# Fitting an antibody to a KfrA DNA-binding domain

This site asks a binder to handle grease and charge side by side. On a bacterial KfrA N-terminal DNA-binding domain, leucines and tyrosines lie among lysines and an aspartate, so covering the nonpolar surface also means accommodating charged neighbours.

Target sequence: MTSQRPTTLERAYQLAREGRCRTVSDIKQALSSEGYDRLQDALYGPKLSADLRKLCREHYVAASGEPAAE

Starting antibody Fv: VH: EVQLQESGPSLVKPSQTLSLTCSVTGDSVTSHVWSWIRKFPGNKLEYMGYISVIGVTDYHPSLKSRISITRDTSKNQYYLQLNSVTTEDTATYYCARLNYGYWGQGTSVTVSS VL: DIVLTQSPATLSVTPGDSVSLSCRASQSVSNYLHWYQQKSHESPRLLIKYATTLMSGIPSRFSGSGSGTDFTLSINSVETEDFGMYFCQQESVTSDTFGGGTKLEIK

Computed backbone of the complex, before any changes:
């Protein structure tokens, strides 16, 4: 039995923890490429953005030594 | 459908700790941002603070020294603890989910000797 | 902290009148502003999110406008069920704030 697809919000948090996204914009781009829509409704608001930025700062792994985004 | 319900004492004595529970159905306490808001006599609303999806808390500056918001995923509840209450903490307390279209019914708390 | 000033404090009208309620922010809140109705003994009811987005189930006679610091809730042809308190709220990372409210009452 295959697992259910995560919601847009759940996937955003997964992407932030995976360390491949430096910014919330990177997360939005990844969500769009994975077929999620209505990103503005699901990710809109300063509290959610602050969570995701914190996770990106903690988990981002730069490929060429770039500094982590704020 | 998402539903929130506040529970806790209706009367607390000054200097004691006010503890309230928000019971959530139809959603997970780890999947959204959850807030506490209170309404004073005279219809003044105050945002008290929140707990985020990842467990980050942030509080109204006037409350930071005596407020705590926590959650229990096994019970699908989140909590308000307000220490050292005074009569000025008398209010109706609401739990609410981000986007603020989901509110509990409110619980009236009086702080009195 | 961001102060929201609502005016007027009280608005007395006859059913059928059209009204506008004002909310002014002490600094820009972009469109992160929400409008609520609260009747006696009830929880706040979200009418408008993000300045202009009407919530499902709210009558179309309600509308919101504005951005930045100046916001308006409009009620076209007030009905008797519309009387009560109206609050604006700004959403921020550190501390949301509410306006002091406008009481809409029957003349």
């Amino acid at each position: 039995m295959t697992s259910q697809r995560p919601t847009t919000l759940e996937r955003a948090y997964q992407l932030a923890r995976e360390g491949r996204c430096r910014t919330v914009s990177d997360i939005k781009q990844a969500l769009s490429s994975e077929g999620y829509d209505r990103l503005q409704d699901a990710l809109y608001g300063p509290k959610l953005s602050a969570d995701l930025r914190k996770l990106c700062r903690e988990h981002y792994v730069a490929a060429s030594g770039e500094p982590a985004a704020e | 459908e998402v539903q929130l319900q506040e529970s806790g004492p209706s009367l607390v004595k000054p200097s004691q700790t006010l503890s309230l529970t928000c019971s959530v159905t139809g959603d997970s306490v780890t999947s959204h941002v959850w807030s506490w808001i209170r309404k004073f006599p005279g219809n003044k609303l105050e945002y008290m603070g929140y707990i985020s999806v990842i467990g980050v808390t942030d509080y109204h500056p006037s409350l930071k020294s005596r407020i705590s918001i926590t959650r229990d995923t096994s019970k699908n509840q989140y909590y308000l603890q307000l220490n050292s209450v005074t009569t000025e903490d008398t209010a109706t307390y609401y739990c609410a989910r981000l986007n603020y279209g989901y509110w509990g019914q409110g619980t009236s708390v009086t702080v009195s000797s | 902290d961001i102060v929201l000033t609502q005016s007027p404090a009280t608005l007395s009208v006859t059913p059928g009148d059209s009204v506008s309620l004002s909310c002014r922010a002490s600094q820009s809140v972009s469109n992160y502003l929400h409008w609520y109705q609260q009747k006696s003994h009830e929880s706040p009811r979200l009418l408008i999110k993000y300045a202009t987005t009407l919530m499902s189930g709210i009558p179309s006679r309600f509308s919101g406008s504005g951005s930045g610091t100046d916001f308006t809730l409009s009620i076209n042809s007030v009905e008797t069920e519309d009387f009560g308190m109206y609050f604006c709220q700004q959403e921020s990372v550190t501390s949301d704030t509410f306006g002091g409210g406008t009481k809409l009452e029957i003349k």

All structures and binding effects here come from computation, not measurement. Antibody residues carry HC (heavy chain) or LC (light chain), and the rest are the target's. Numbering is sequential along each chain. Each variant is built from and compared with the template, the best design so far.

## The heavy-chain loops and their surroundings

What happens with HC Ser31 to Gly and HC Asn99 to Asp? The pair is predicted to improve binding and becomes the template. In CDR-H1, HC Ser31 grazes Leu9 and Glu10, while glycine grazes only Leu9. HC position 99, in CDR-H3, has no lasting contact before or after, so the contacts leave the gain unexplained.

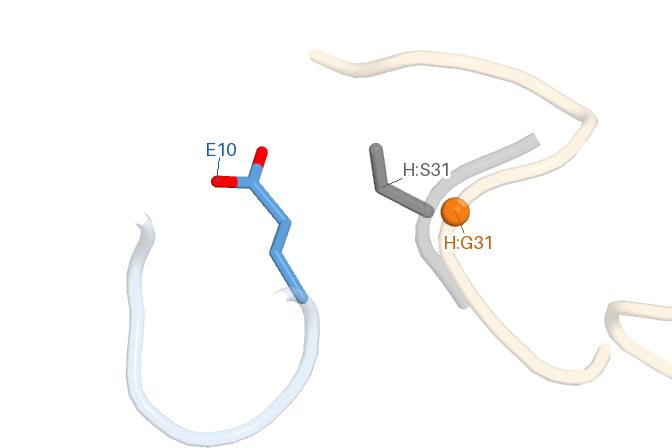
HC Ser31 to Gly near Glu10, with the old side chain gray, the new one orange and target residues blue. Throughout, dashed lines are the polar contacts of just the one model drawn; the text counts only contacts that most of the models share.

How do HC Ser52 to Gln, HC Ile54 to Tyr, HC Val56 to His and LC Tyr50 to Ile fare? They are predicted to impair binding severely. In the template's CDR-H2, HC Ser52 hydrogen-bonds to Asp51, HC Ile54 nestles among Tyr13, Asp51, Lys54 and Leu55, and HC Val56 meets Lys54. LC Tyr50 hydrogen-bonds to Tyr44's backbone. The variant cannot be placed reliably, perhaps because larger residues crowd CDR-H2.

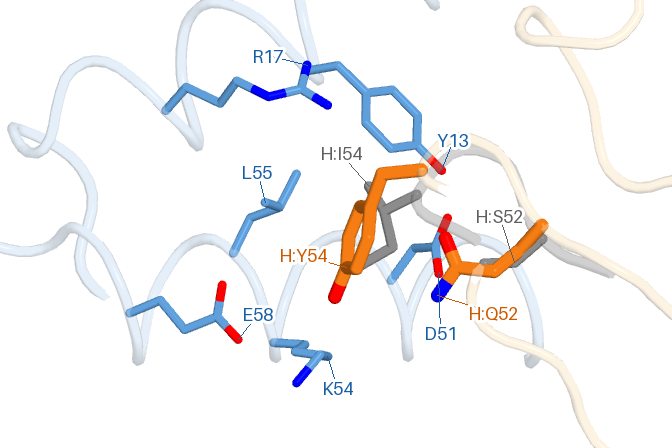
HC Ile54 to Tyr and HC Ser52 to Gln, overlaid on the template pose near Tyr13, Asp51, Lys54 and Leu55.

What about HC Thr57 to Ile with LC Tyr32 to Ser? Predicted binding is about unchanged, and the template stays. HC position 57 has no stable contact either way. Serine gives up the LC Tyr32 ring's contact with Tyr44 and Pro46, while HC His32 settles against Leu9 and HC Val33 against Leu48, which may compensate.

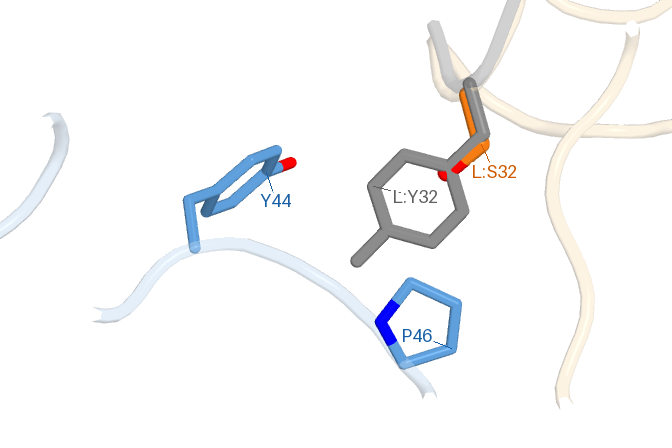
LC Tyr32 to Ser beside Tyr44 and Pro46.

What follows from HC Gly31 to Lys, HC Tyr50 to Leu, HC Ile54 to Pro and HC Tyr100 to Ala? A large impairment of binding is predicted, with no dependable pose. HC positions 31 and 100 only skim the target, but HC Tyr50 lies against Lys47, and the HC Ile54 backbone hydrogen-bonds to Asp51. Proline lacks a backbone NH, making it a plausible culprit.

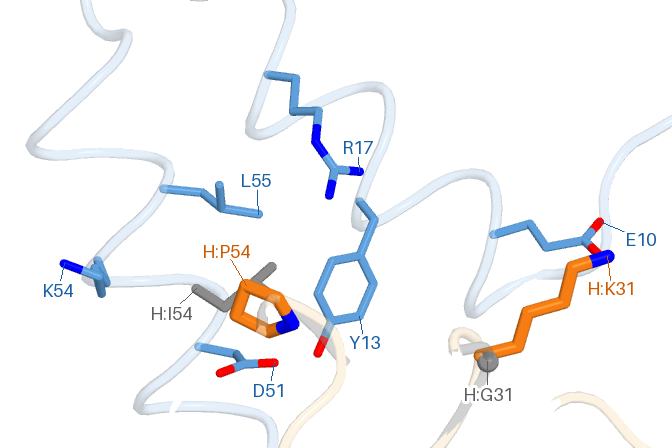
HC Ile54 to Pro and HC Gly31 to Lys, overlaid on the template pose near Glu10, Tyr13 and Asp51.

## Around Lys47, Asp51 and Glu10

What comes of HC Tyr50 to Lys with LC Ser92 to Asp? Together they are predicted to impair binding sharply. Both original residues meet Lys47, HC Tyr50 through its ring and LC Ser92 through a backbone hydrogen bond. The new arrangement is uncertain, but a lysine beside Lys47 could be repelled.

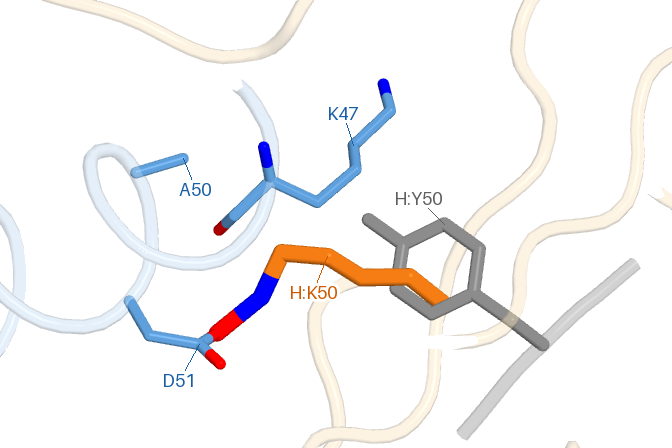
HC Tyr50 to Lys near Lys47, Ala50 and Asp51.

How does the site take HC His32 to Tyr and HC Val53 to Phe? Binding is predicted to be greatly impaired, and no trustworthy pose emerges. HC His32 brushes Leu9, while HC Val53 rests on Tyr13 and bonds to Asp51 through its backbone. The larger rings may not fit.

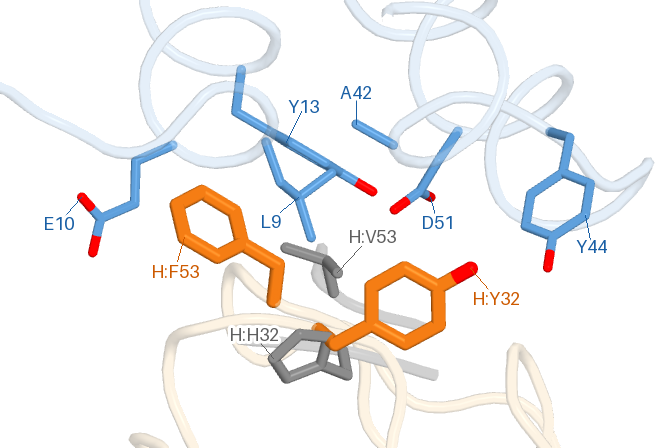
HC Val53 to Phe and HC His32 to Tyr near Leu9, Tyr13, Tyr44 and Asp51.

And HC Gly31 to Asp with LC Ser92 to Thr? This variant is predicted to impair binding. LC Thr92 keeps the backbone bond to Lys47, but HC Asp31 brings negative charge close to Glu10, a likely source of repulsion. Tyr44 also loses its hydrogen bond with LC Asn31 and its contact with LC Tyr32.

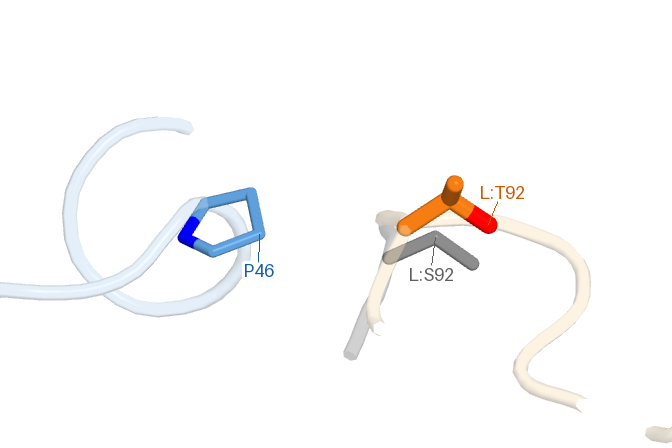
LC Ser92 to Thr beside Pro46.

What if the edits are HC Gly31 to Asp, HC Val33 to Pro, HC Ser52 to Gly and LC Ser92 to Gly? The prediction is much weaker binding, without a reliable pose. Glycine removes the HC Ser52 hydroxyl that serves Asp51, and proline may distort the loop where HC Val33 meets Lys47. LC position 92, another Lys47 partner, becomes more flexible, and repulsion from Glu10 may recur.

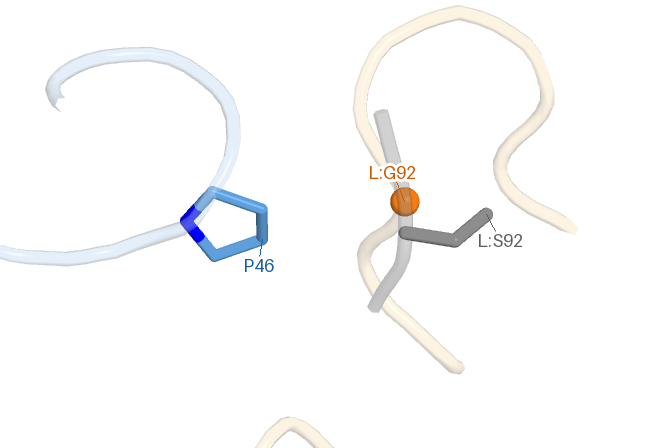
LC Ser92 to Gly beside Pro46.

What do HC Tyr50 to Arg and HC Val56 to Thr do? They are predicted to impair binding heavily. The original side chains lie against Lys47 and Lys54, respectively. The variant's placement is unresolved, but arginine would bring like charge toward Lys47, and threonine offers Lys54 less nonpolar surface.

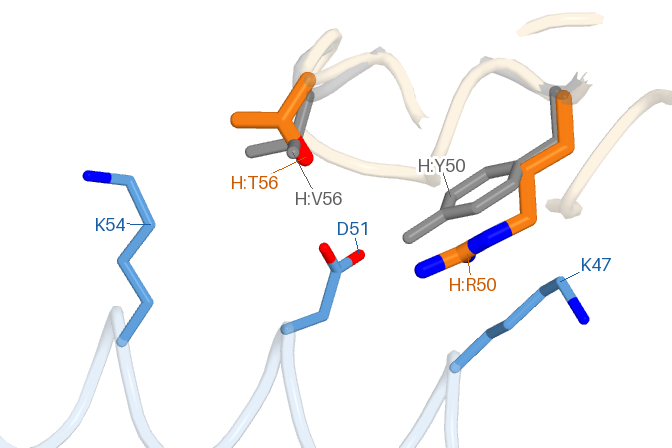
HC Tyr50 to Arg and HC Val56 to Thr, overlaid on the template pose near Lys47, Asp51 and Lys54.

## The Tyr44 loop and the adjoining helix

How do LC Asn31 to Tyr, LC Tyr32 to Arg, LC Tyr50 to Phe and LC Asp96 to Arg perform? Predicted binding falls steeply, and no pose is convincing. In the template, LC Asn31, LC Tyr32 and LC Tyr50 all touch Tyr44, while LC Asp96 forms a salt bridge with Lys47. Reversing that charge probably turns attraction into repulsion, though the edits cannot be separated.

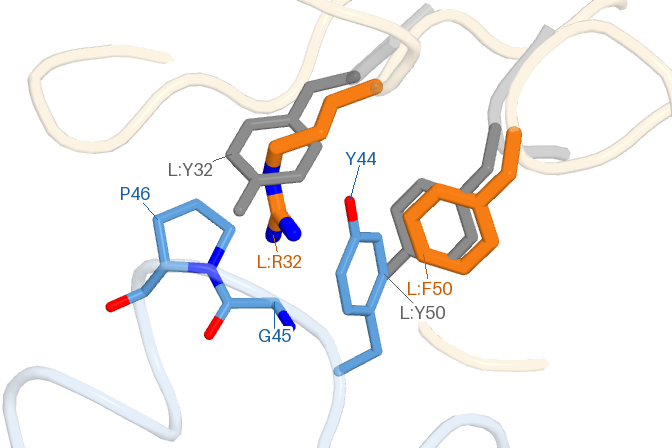
LC Tyr32 to Arg and LC Tyr50 to Phe, overlaid on the template pose near Tyr44, Gly45 and Pro46.

What results from HC Tyr50 to Arg, HC Ile54 to Trp, LC Tyr32 to Gly and LC Tyr50 to Thr? The set is predicted to impair binding drastically, leaving the pose undetermined. It removes rings that meet Lys47, Tyr44 and Pro46, and tryptophan may overfill the space HC Ile54 occupies between Tyr13 and Leu55.

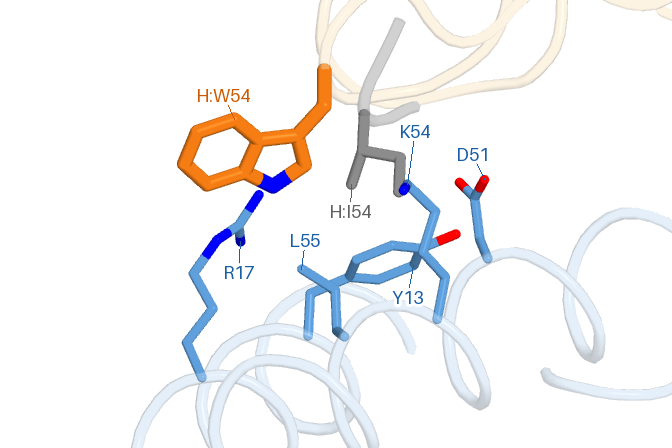
HC Ile54 to Trp, overlaid on the template pose among Tyr13, Asp51, Lys54 and Leu55.

What about HC Ser52 to Thr, HC Val53 to Ala, LC Ser92 to Thr and LC Asp96 to Thr? These too are predicted to impair binding greatly, with no credible placement. LC Thr96 cannot form the salt bridge with Lys47, and HC Ala53 offers Tyr13 less surface. HC Thr52 keeps a hydroxyl for Asp51, but its extra methyl may crowd the bond.

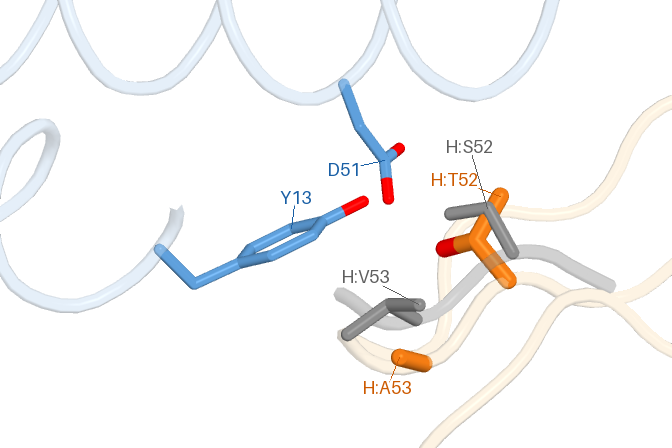
HC Val53 to Ala and HC Ser52 to Thr, overlaid on the template pose near Tyr13 and Asp51.

Where do HC Tyr50 to Leu, HC Ser52 to Arg, LC Tyr50 to Leu and LC Val93 to Leu lead? Far weaker binding is predicted, and the pose is unclear. The leucines replace residues touching Lys47, Tyr44, Pro46 and Ala50. Arginine complements Asp51 in charge, but may be too long for the spot where HC Ser52 hydrogen-bonds.

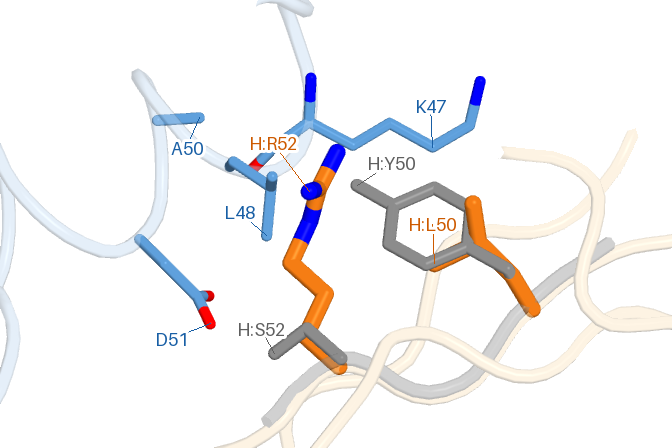
HC Ser52 to Arg and HC Tyr50 to Leu, overlaid on the template pose near Lys47, Leu48 and Asp51.

## CDR-H3, CDR-L3 and their neighbours

What is the effect of HC Leu98 to Asp, LC Tyr32 to Ser, LC Ser92 to Thr and LC Thr94 to Asp? This variant is predicted to improve binding and becomes the template. HC Leu98 has no lasting contact in the outgoing template, whereas HC Asp98 lies against Lys47 and forms a salt bridge. That probably helps, though no variant isolates it.

LC Ser32 gives up Tyr44 and Pro46, LC Thr92 only grazes Pro46 instead of bonding to Lys47, and LC position 94 stays out of steady contact. Tyr44 loses its LC Asn31 hydrogen bond and close contact with LC Tyr50, but gains hydrogen bonds with HC His32 and the HC Val33 backbone. HC His32 also settles against Leu9.

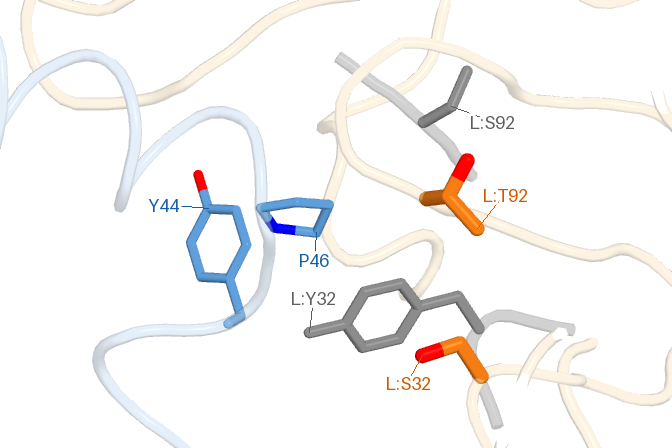
LC Tyr32 to Ser and LC Ser92 to Thr near Tyr44 and Pro46.

How do HC Gly31 to Pro, HC Tyr50 to Asp, LC Tyr50 to Arg and LC Val93 to Thr fare? They are predicted to impair binding severely, with no reliable pose. Of the replaced residues, only HC Tyr50 makes firm contact, with Lys47. Aspartate offers a complementary charge, but may not make up for the ring. Proline could also strain CDR-H1.

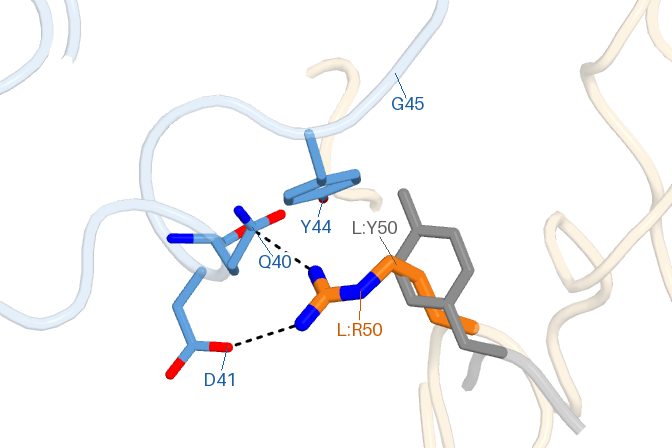
LC Tyr50 to Arg near Gln40, Asp41, Tyr44 and Gly45.

What happens with HC Val33 to Ile, HC Ile54 to Val, HC Asp99 to Asn and LC Tyr50 to Asp? Predicted binding drops a long way, and the variant cannot be confidently placed. HC Val33 fits against Lys47 and Leu48, HC Ile54 reaches Tyr13 and Leu55, and HC Asp99 now touches Tyr44, which LC Tyr50 merely skims. Small size changes may upset a close fit, but the cause is unresolved.

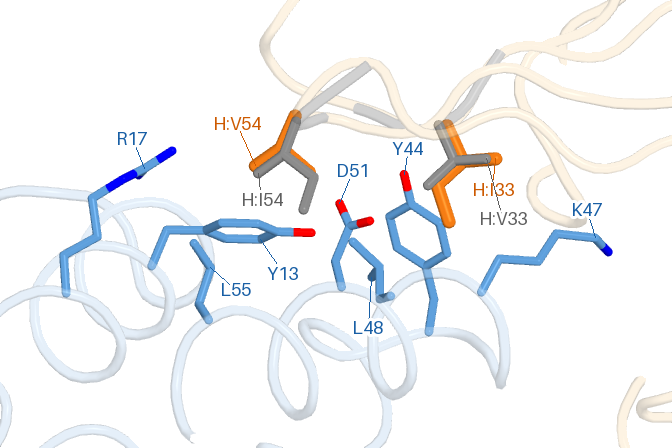
HC Ile54 to Val and HC Val33 to Ile, overlaid on the template pose near Tyr13, Lys47, Leu48 and Leu55.

## What this target wants

The best design carries HC Ser31 to Gly, HC Leu98 to Asp, HC Asn99 to Asp, LC Tyr32 to Ser, LC Ser92 to Thr and LC Thr94 to Asp. It is predicted to bind far better than the start, with a confidently modelled interface.

Final design: VH: EVQLQESGPSLVKPSQTLSLTCSVTGDSVTGHVWSWIRKFPGNKLEYMGYISVIGVTDYHPSLKSRISITRDTSKNQYYLQLNSVTTEDTATYYCARDDYGYWGQGTSVTVSS VL: DIVLTQSPATLSVTPGDSVSLSCRASQSVSNSLHWYQQKSHESPRLLIKYATTLMSGIPSRFSGSGSGTDFTLSINSVETEDFGMYFCQQETVDSDTFGGGTKLEIK

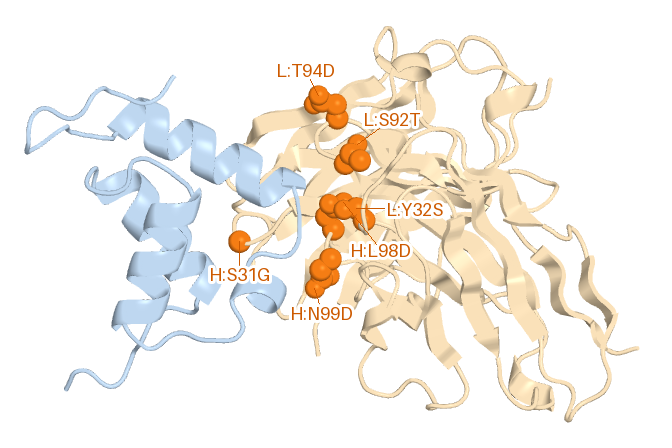
The final complex, with the target pale blue, the binder pale orange and side chains that differ from the start as orange spheres.

The predictions favor surrounding Lys47 with acids and rings: HC Asp98, LC Glu91 and LC Asp96 form salt bridges, while HC Tyr47, HC Tyr50 and HC Val33 lie against it. Asp51 suits a small hydroxyl at HC Ser52 and backbone bonds from HC Val53 and HC Ile54. Those branched side chains, with HC Val56, cover Tyr13, Lys54 and Leu55. HC His32 and the HC Val33 backbone hold Tyr44, and the LC Tyr32 ring appears dispensable.

The predictions discourage positive charge near Lys47, an acid at HC position 31 beside Glu10, replacing HC Tyr50, and bulky residues or proline in CDR-H2. Because every variant combines edits, each of these preferences remains an inference.